Designing a minibinder against RimM

The site considered here on ribosome maturation factor RimM, from an Erysipelotrichaceae bacterium, mixes greasy side chains with charged groups and exposed backbone across strands and loops. A binder has to cover the nonpolar surface without stranding the polar groups, which need either water or a new partner. All structures and outcomes below are computed predictions, and real binding may differ.

Target sequence: MSEKIRVGKILRGFGIKGEVKVQIITDEPEKRFKVKKVLYLKQDETFLPVTITSVRYHQSNVLLSFADHPDLTSVEGYHGCELFIDRKDIKSKDSVYAFELMNVSVYKEDGSLVGVVSDILDTGAHIVLRIKTDAKDVLIPYVDRFIVRFDQTKNILVIRWMEGL

Starting binder, a helical protein of 84 residues: SEEAKREAALNLILIGLEEGDEDTAKNAIDIAFPDVDEKIKEAYKELVKQAIEQKKKGNTEFYEEFAKFMLSEREAIKKEKESQ

Co-folded model of the target and the binder:
Amino acid sequence: MSEKIRVGKILRGFGIKGEVKVQIITDEPEKRFKVKKVLYLKQDETFLPVTITSVRYHQSNVLLSFADHPDLTSVEGYHGCELFIDRKDIKSKDSVYAFELMNVSVYKEDGSLVGVVSDILDTGAHIVLRIKTDAKDVLIPYVDRFIVRFDQTKNILVIRWMEGL
Amino acid sequence: SEEAKREAALNLILIGLEEGDEDTAKNAIDIAFPDVDEKIKEAYKELVKQAIEQKKKGNTEFYEEFAKFMLSEREAIKKEKESQ
Repeated sequence: MSEKIRVGKILRGFGIKGEVKVQIITDEPEKRFKVKKVLYLKQDETFLPVTITSVRYHQSNVLLSFADHPDLTSVEGYHGCELFIDRKDIKSKDSVYAFELMNVSVYKEDGSLVGVVSDILDTGAHIVLRIKTDAKDVLIPYVDRFIVRFDQTKNILVIRWMEGL
Repeated sequence: SEEAKREAALNLILIGLEEGDEDTAKNAIDIAFPDVDEKIKEAYKELVKQAIEQKKKGNTEFYEEFAKFMLSEREAIKKEKESQ
């Protein structure tokens, strides 16, 4: 199943080294526009996979370049084309669906068990996890400061535990 | 103005966290986030309690991250209202 989610729109080629100026459509551009990420460029009814090779922000837009697109000629035909991600790619650390974290076992970096995710609060801007432990519930915002990784295959979450929680 | 009231309340949250005054910080949440769902407000208040407990134990890292989190939540609400 190949669901695609729109993240941007190519406005035009920019410069002579294959950069394109992209209107940002996603509310999480820093997660979607990263070097080595694969986006899907829609042309008519088809999607062309393109791999990001550079990202730099310019005013309210982002400048991207793609592998195998070294010059203006290689991107000239992309004017007005929209850029998508595959929904399955959203399940990375940076784009986890809240409900996937329910009942996940939580560990410290050293491998010791903290507890289990017992509730999830989605504020719109952030996700806050309630972790049930042997002692008391602990609330952790789902942000890089506290989250090391989420392993969907093993159904575990590793966090940066602070002593005395 | 309304925005000034929200900003002042946010400052009271931060002051309560710094002073270890849980009641001040919790009460200011209701003023800073008047339109936020009650379940989310309760989570903010639980986080306040947790942040103050950590600070009392000499761990300021959680408190500092919670302060950043509160600022980010307020900014997101401002952006949402501007888009409406």

Each trial mutates the template, meaning the best binder so far. The starting design meets the target mainly through helices 3 and 4. Mutations are always in the binder, and target residues are identified as such.

Trial 1 combines Glu46Asp, Glu53Leu, Glu61Asn and Glu73Lys, and is predicted to bind far worse. In the template, Glu46, Glu53 and Glu61 form salt bridges with target Arg130, Lys136 and Arg145, respectively, while Glu73 hydrogen-bonds to target Thr123 and His126. Disturbing so many polar pairs at once may be too costly. The variant cannot be placed reliably on the target, so its new contacts are unknown, and the template stays.

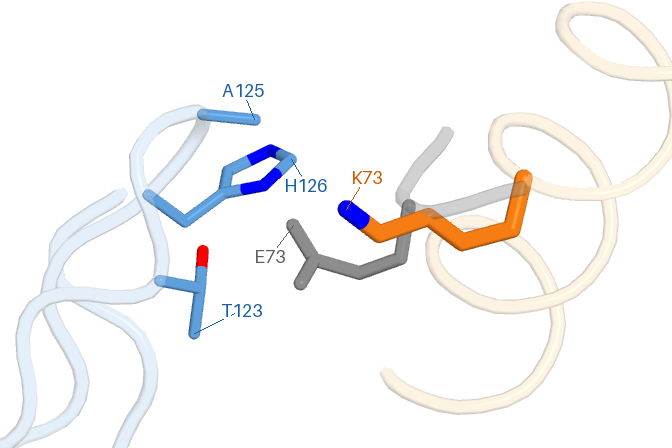
Glu73Lys overlaid on the template pose, with the old side chain gray, the new one orange, and target Thr123, Ala125 and His126 blue. These views use one predicted model apiece and draw its polar contacts as dashes; the text goes by what most predictions agree on, which may be fewer bonds.

Trial 2, with Leu10Phe, Asp37Ser, Tyr44Ile and Gln50Ile, comes out behind in the prediction and is dropped. Leu10 and Asp37 have no consistent target contact, and Tyr44 only grazes target Thr123. Gln50, on helix 3, hydrogen-bonds to the backbone of target Leu139, which an isoleucine side chain cannot do. That may contribute here, but the new pose is uncertain.

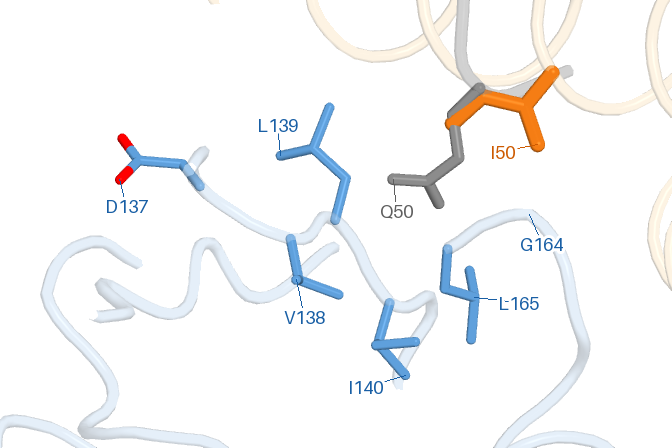
Gln50Ile beside target Leu139, Gly164 and Leu165.

Trial 3 makes Ala43Lys, Glu61Gln, Phe69Tyr and Ala76Leu, which together are expected to hurt greatly. Ala43 rests against target Leu121, and Phe69 on helix 4 against target His126, Val128 and Pro141. A long charged chain and an extra hydroxyl may suit these largely nonpolar surroundings poorly. No dependable pose emerges, and none of the mutations is kept.

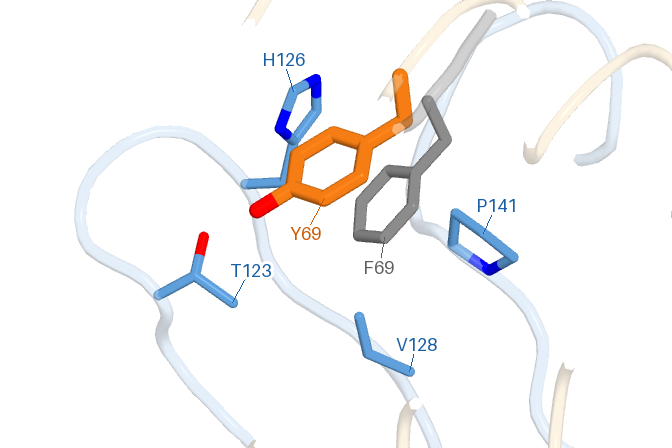
Phe69Tyr overlaid on the template pose, near target His126, Val128 and Pro141.

Trial 4 pairs Ile40Thr with Lys68Glu and falls far behind in the prediction. Ile40 on helix 3 touches target Thr123, while Lys68 on helix 4 has no regular partner. These sparse contacts do not explain so large a loss, and the variant's placement is unresolved. The template is unchanged.

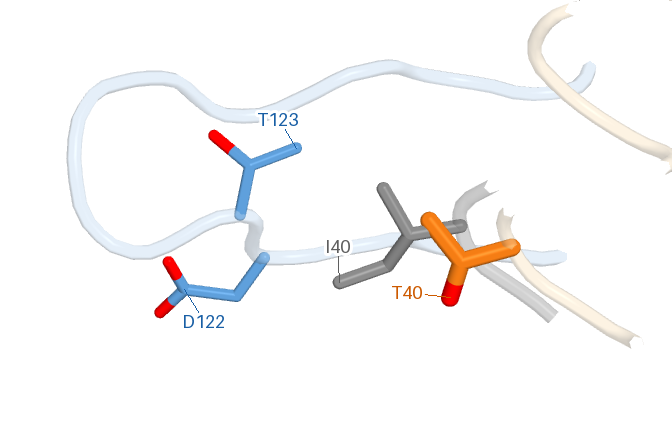
Ile40Thr overlaid on the template pose, near target Asp122 and Thr123.

Trial 5, Tyr44Leu with Gln50Arg, is predicted to bind much worse and is set aside. Both lie on helix 3. Besides its backbone hydrogen bond, Gln50 lies against target Leu139 and Leu165. The longer, charged arginine may not fit that spot in this template, although there is no trustworthy pose to check.

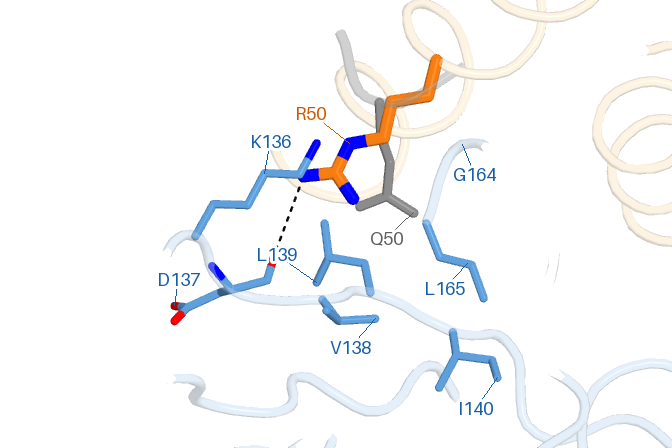
Gln50Arg beside target Lys136, Asp137, Leu139 and Leu165.

Trial 6 introduces Glu46Lys, Gln54Ala, Asn59Glu and Phe62Lys, a set expected to hurt. Lys46 would put a positive charge near target Arg130, and Ala54 cannot repeat glutamine's hydrogen bond to the backbone of target Gly164. Lys62 replaces a helix 4 ring that covers target Phe146 and Met162. With the pose unclear, any of these could be responsible, and all are discarded.

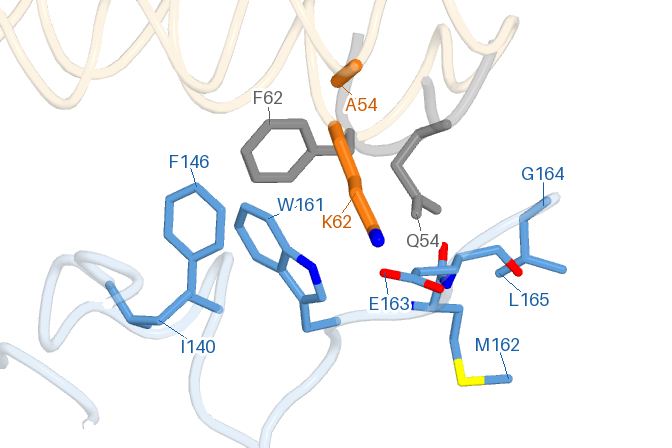
Phe62Lys and Gln54Ala beside target Phe146, Met162, Gly164 and Leu165.

In trial 7, Gln54Lys and Glu73Arg come out far behind in the prediction. Gln54 meets target Gly164 and Leu165, while Glu73 hydrogen-bonds to target Thr123 and His126. Arginine, like the lysine tried earlier at 73, cannot accept hydrogen bonds as a carboxylate does, which suggests a shared cause. The variant has no settled placement and is not kept.

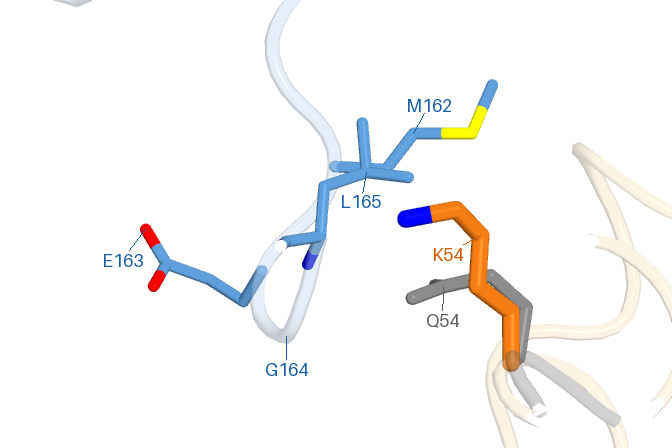
Gln54Lys overlaid on the template pose, near target Glu163, Gly164 and Leu165.

Trial 8 makes Phe62Tyr and Glu65Arg and is expected to hurt badly. Glu65, on helix 4, lies against target Arg145 and Phe146 and forms a salt bridge with the former. Arg65 could repel that arginine, while Tyr62 brings a hydroxyl to a greasy patch. No reliable pose distinguishes these possibilities, and the template stands.

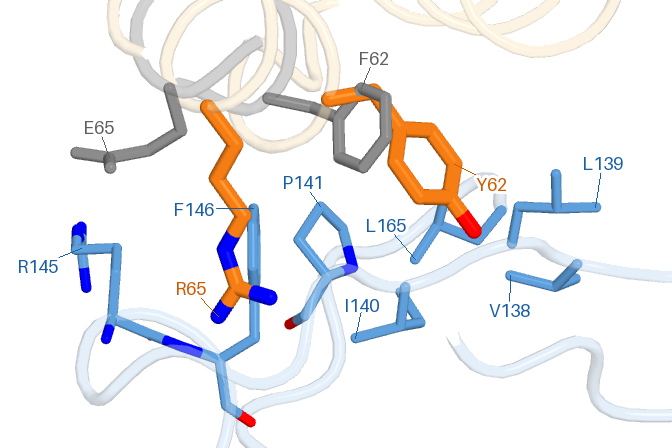
Glu65Arg and Phe62Tyr overlaid on the template pose, near target Pro141, Arg145 and Phe146.

Trial 9 combines Glu46Ile, Phe62Met, Glu65Arg and Phe69Val, and its predicted binding is far worse. It repeats the charge reversal near target Arg145 and removes both of the helix 4 rings that face the target. Methionine and valine probably cover less nonpolar surface, though the new contacts cannot be read. The set is dropped.

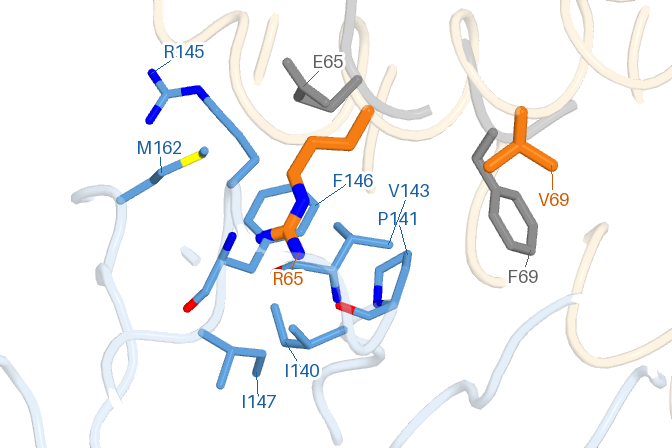
Glu65Arg and Phe69Val overlaid on the template pose, near target Pro141, Val143, Arg145 and Phe146.

Trial 10, Tyr44Thr with Asn59His, lands far behind in the prediction and is rejected. Tyr44 just brushes target Thr123, as loop residue Asn59 does target Met162 and Glu163. Such light contacts do not account for the result, and the new pose is unreliable. Threonine might unsettle helix 3, since its branched side chain is a poor helix former.

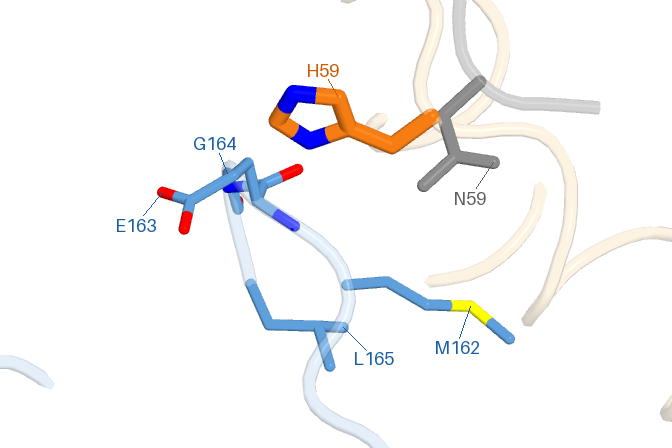
Asn59His overlaid on the template pose, near target Met162 and Glu163.

Trial 11 pairs Gln50Met with Phe62Lys and is predicted to bind much worse. Methionine lacks the amide that reaches the backbone of target Leu139, and lysine again offers a charge to target Phe146 and Met162. Burying that charge would probably be expensive. The variant finds no clear pose and is not adopted.

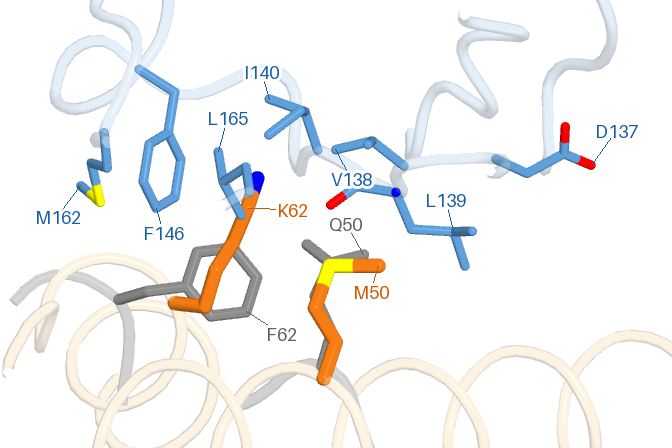
Phe62Lys and Gln50Met overlaid on the template pose, near target Leu139, Phe146 and Met162.

In trial 12, Val36Ala and Phe62Leu are expected to hurt severely, so the template stays. Loop residue Val36 has no lasting target contact, which draws suspicion to position 62. Leucine is still hydrophobic, so target Phe146 and Met162 may need the size and flatness of a ring. An uncertain pose and the second mutation keep this tentative.

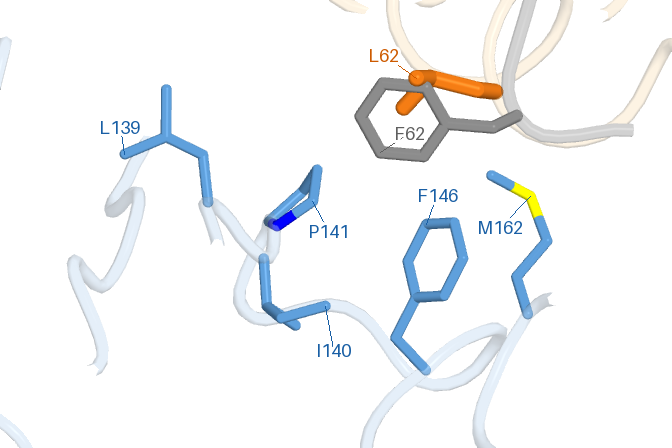
Phe62Leu beside target Pro141, Phe146 and Met162.

Trial 13 brings Lys39Arg, Leu47Ile, Phe62Leu and Glu65Asn, and comes out far behind in the prediction. Lys39 pairs with target Asp119, and Leu47 touches target Leu139; their replacements keep the chemistry but alter the shape. Asn65 removes a charge, and the ring at 62 is again missing, a plausible common cause. No firm pose results, and nothing is carried forward.

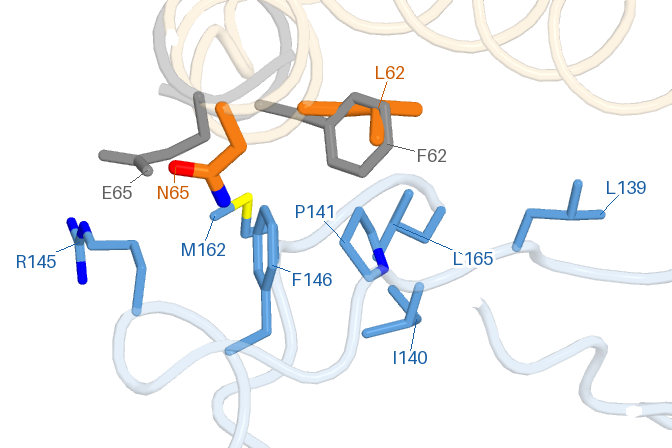
Phe62Leu and Glu65Asn overlaid on the template pose, near target Arg145, Phe146 and Met162.

Trial 14 pairs Ile40Thr with Glu65Pro and is predicted to bind far better, becoming the template. The pose shifts. Thr40 meets target Leu121 and Asp122, whereas Ile40 met target Thr123. Pro65 gives up the salt bridge but still lies against target Arg145 and Phe146, and also reaches target Met162. Proline often disrupts helices, yet its compact nonpolar ring may suit this patch.

Elsewhere, binder Phe33 and Val36 gain contact with target Thr123, and binder Ala43 with target Leu139. Glu46 loses its salt bridge to target Arg130, and Gln50 loses its hydrogen bond to target Leu139 and its contact with target Leu165. The new packing seems to outweigh these losses. Ile40Thr also appeared in trial 4, which hints at a role for proline, but neither mutation is tested alone.

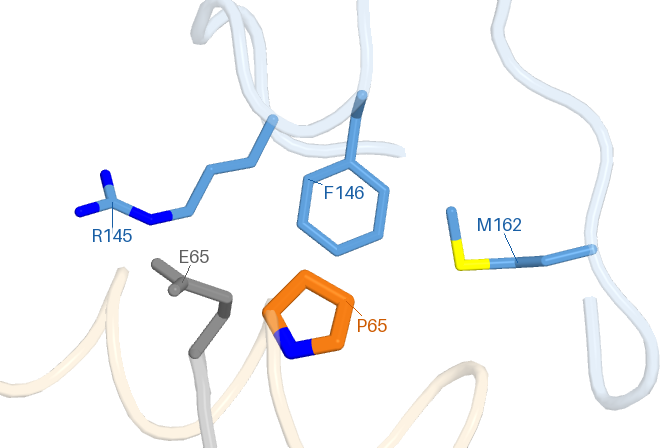
Glu65Pro beside target Arg145, Phe146 and Met162.

Trial 15, Gly16Ala with Thr40Val, is expected to hurt greatly and is discarded. Valine resembles threonine in shape but lacks its hydroxyl, which may matter beside target Leu121 and Asp122. Alternatively, a methyl group at Gly16, a helix 1 position without consistent target contact, could crowd the binder's own fold. The pose is too uncertain to decide.

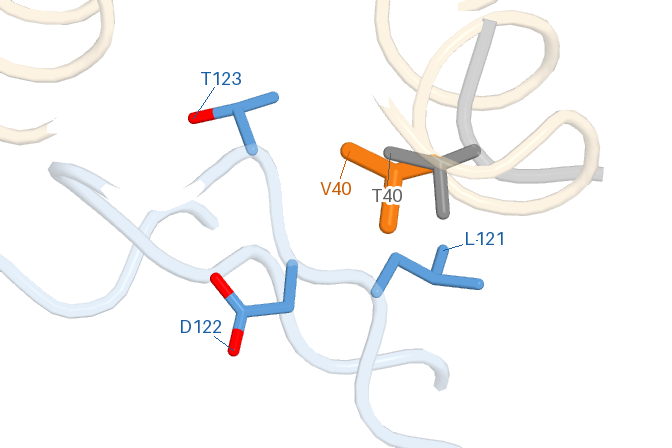
Thr40Val overlaid on the template pose, near target Leu121, Asp122 and Thr123.

Trial 16 combines Tyr44Leu, Gln50Arg, Lys68Glu and Glu80Lys and comes out ahead in the prediction, so all four join the template. Lys68 lay against target Arg145, and Glu68 now forms a salt bridge with it, a plausible source of the gain. Position 50 trades a hydrogen bond to the backbone of target Gly164 for one to that of target Asp137, despite resting against the like-charged target Lys136. Leu44 keeps contact with target Thr123 but loses target Val128, and position 80 has no steady partner before or after.

Three of these mutations appeared in the unfavorable trials 4 and 5. Their value apparently depends on the shifted pose or on the mutations that accompany them.

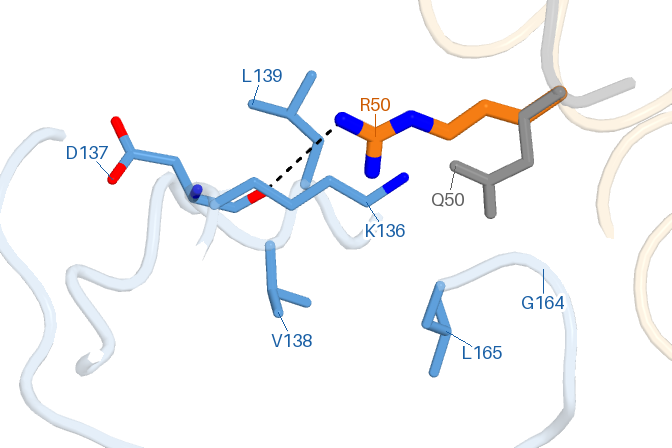
Gln50Arg beside target Lys136, Asp137 and Gly164.

Trial 17 makes Asn59His, Pro65Glu, Phe69Thr and Glu73Leu, and is predicted to bind far worse. In the template, Asn59 hydrogen-bonds to target Glu163, and Phe69 covers target His126, Val128, Pro141 and Val143. Threonine is probably too small for that surface, while the proline's packing and the hydrogen bonds of Glu73 are also forfeited. The variant lacks a credible pose and is not kept.

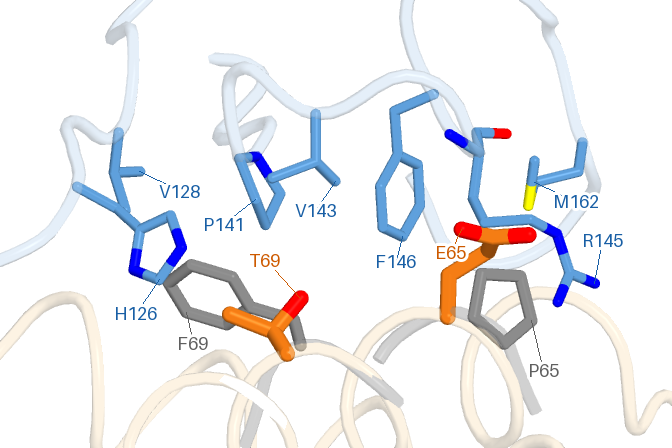
Phe69Thr and Pro65Glu overlaid on the template pose, near target His126, Pro141, Arg145 and Phe146.

The best design overall comes from trial 16 and is predicted to bind far better than the start, with a confidently modelled interface. It carries Ile40Thr, Tyr44Leu, Gln50Arg, Glu65Pro, Lys68Glu and Glu80Lys.

Final sequence: SEEAKREAALNLILIGLEEGDEDTAKNAIDIAFPDVDEKTKEALKELVKRAIEQKKKGNTEFYEPFAEFMLSEREAIKKKKESQ

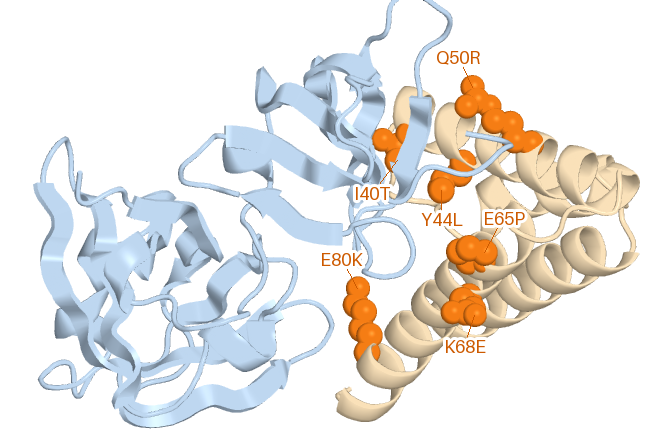
The final complex, with the target pale blue, the binder pale orange and side chains that differ from the start as orange spheres.

The predictions favor a nonpolar center on the binder: Phe62 against target Phe146 and Met162, Phe69 against target Val128 and Pro141, and Ala43 and Leu47 against target Leu139. They also favor the pairing of a small polar Thr40 with a compact Pro65. Around this center, the favored design offers Lys39 to target Asp119, Glu68 to target Arg145, and hydrogen bonds from Arg50 to the target backbone, Asn59 to target Glu163, and Ser72 and Glu73 to target His126.

They disfavor replacing either Phe62 or Phe69, removing the carboxylate at 73, or putting a positive charge at 65, although each of these changes is seen only alongside others. On this target, the predictions appear to tolerate losing a peripheral salt bridge when the central packing improves.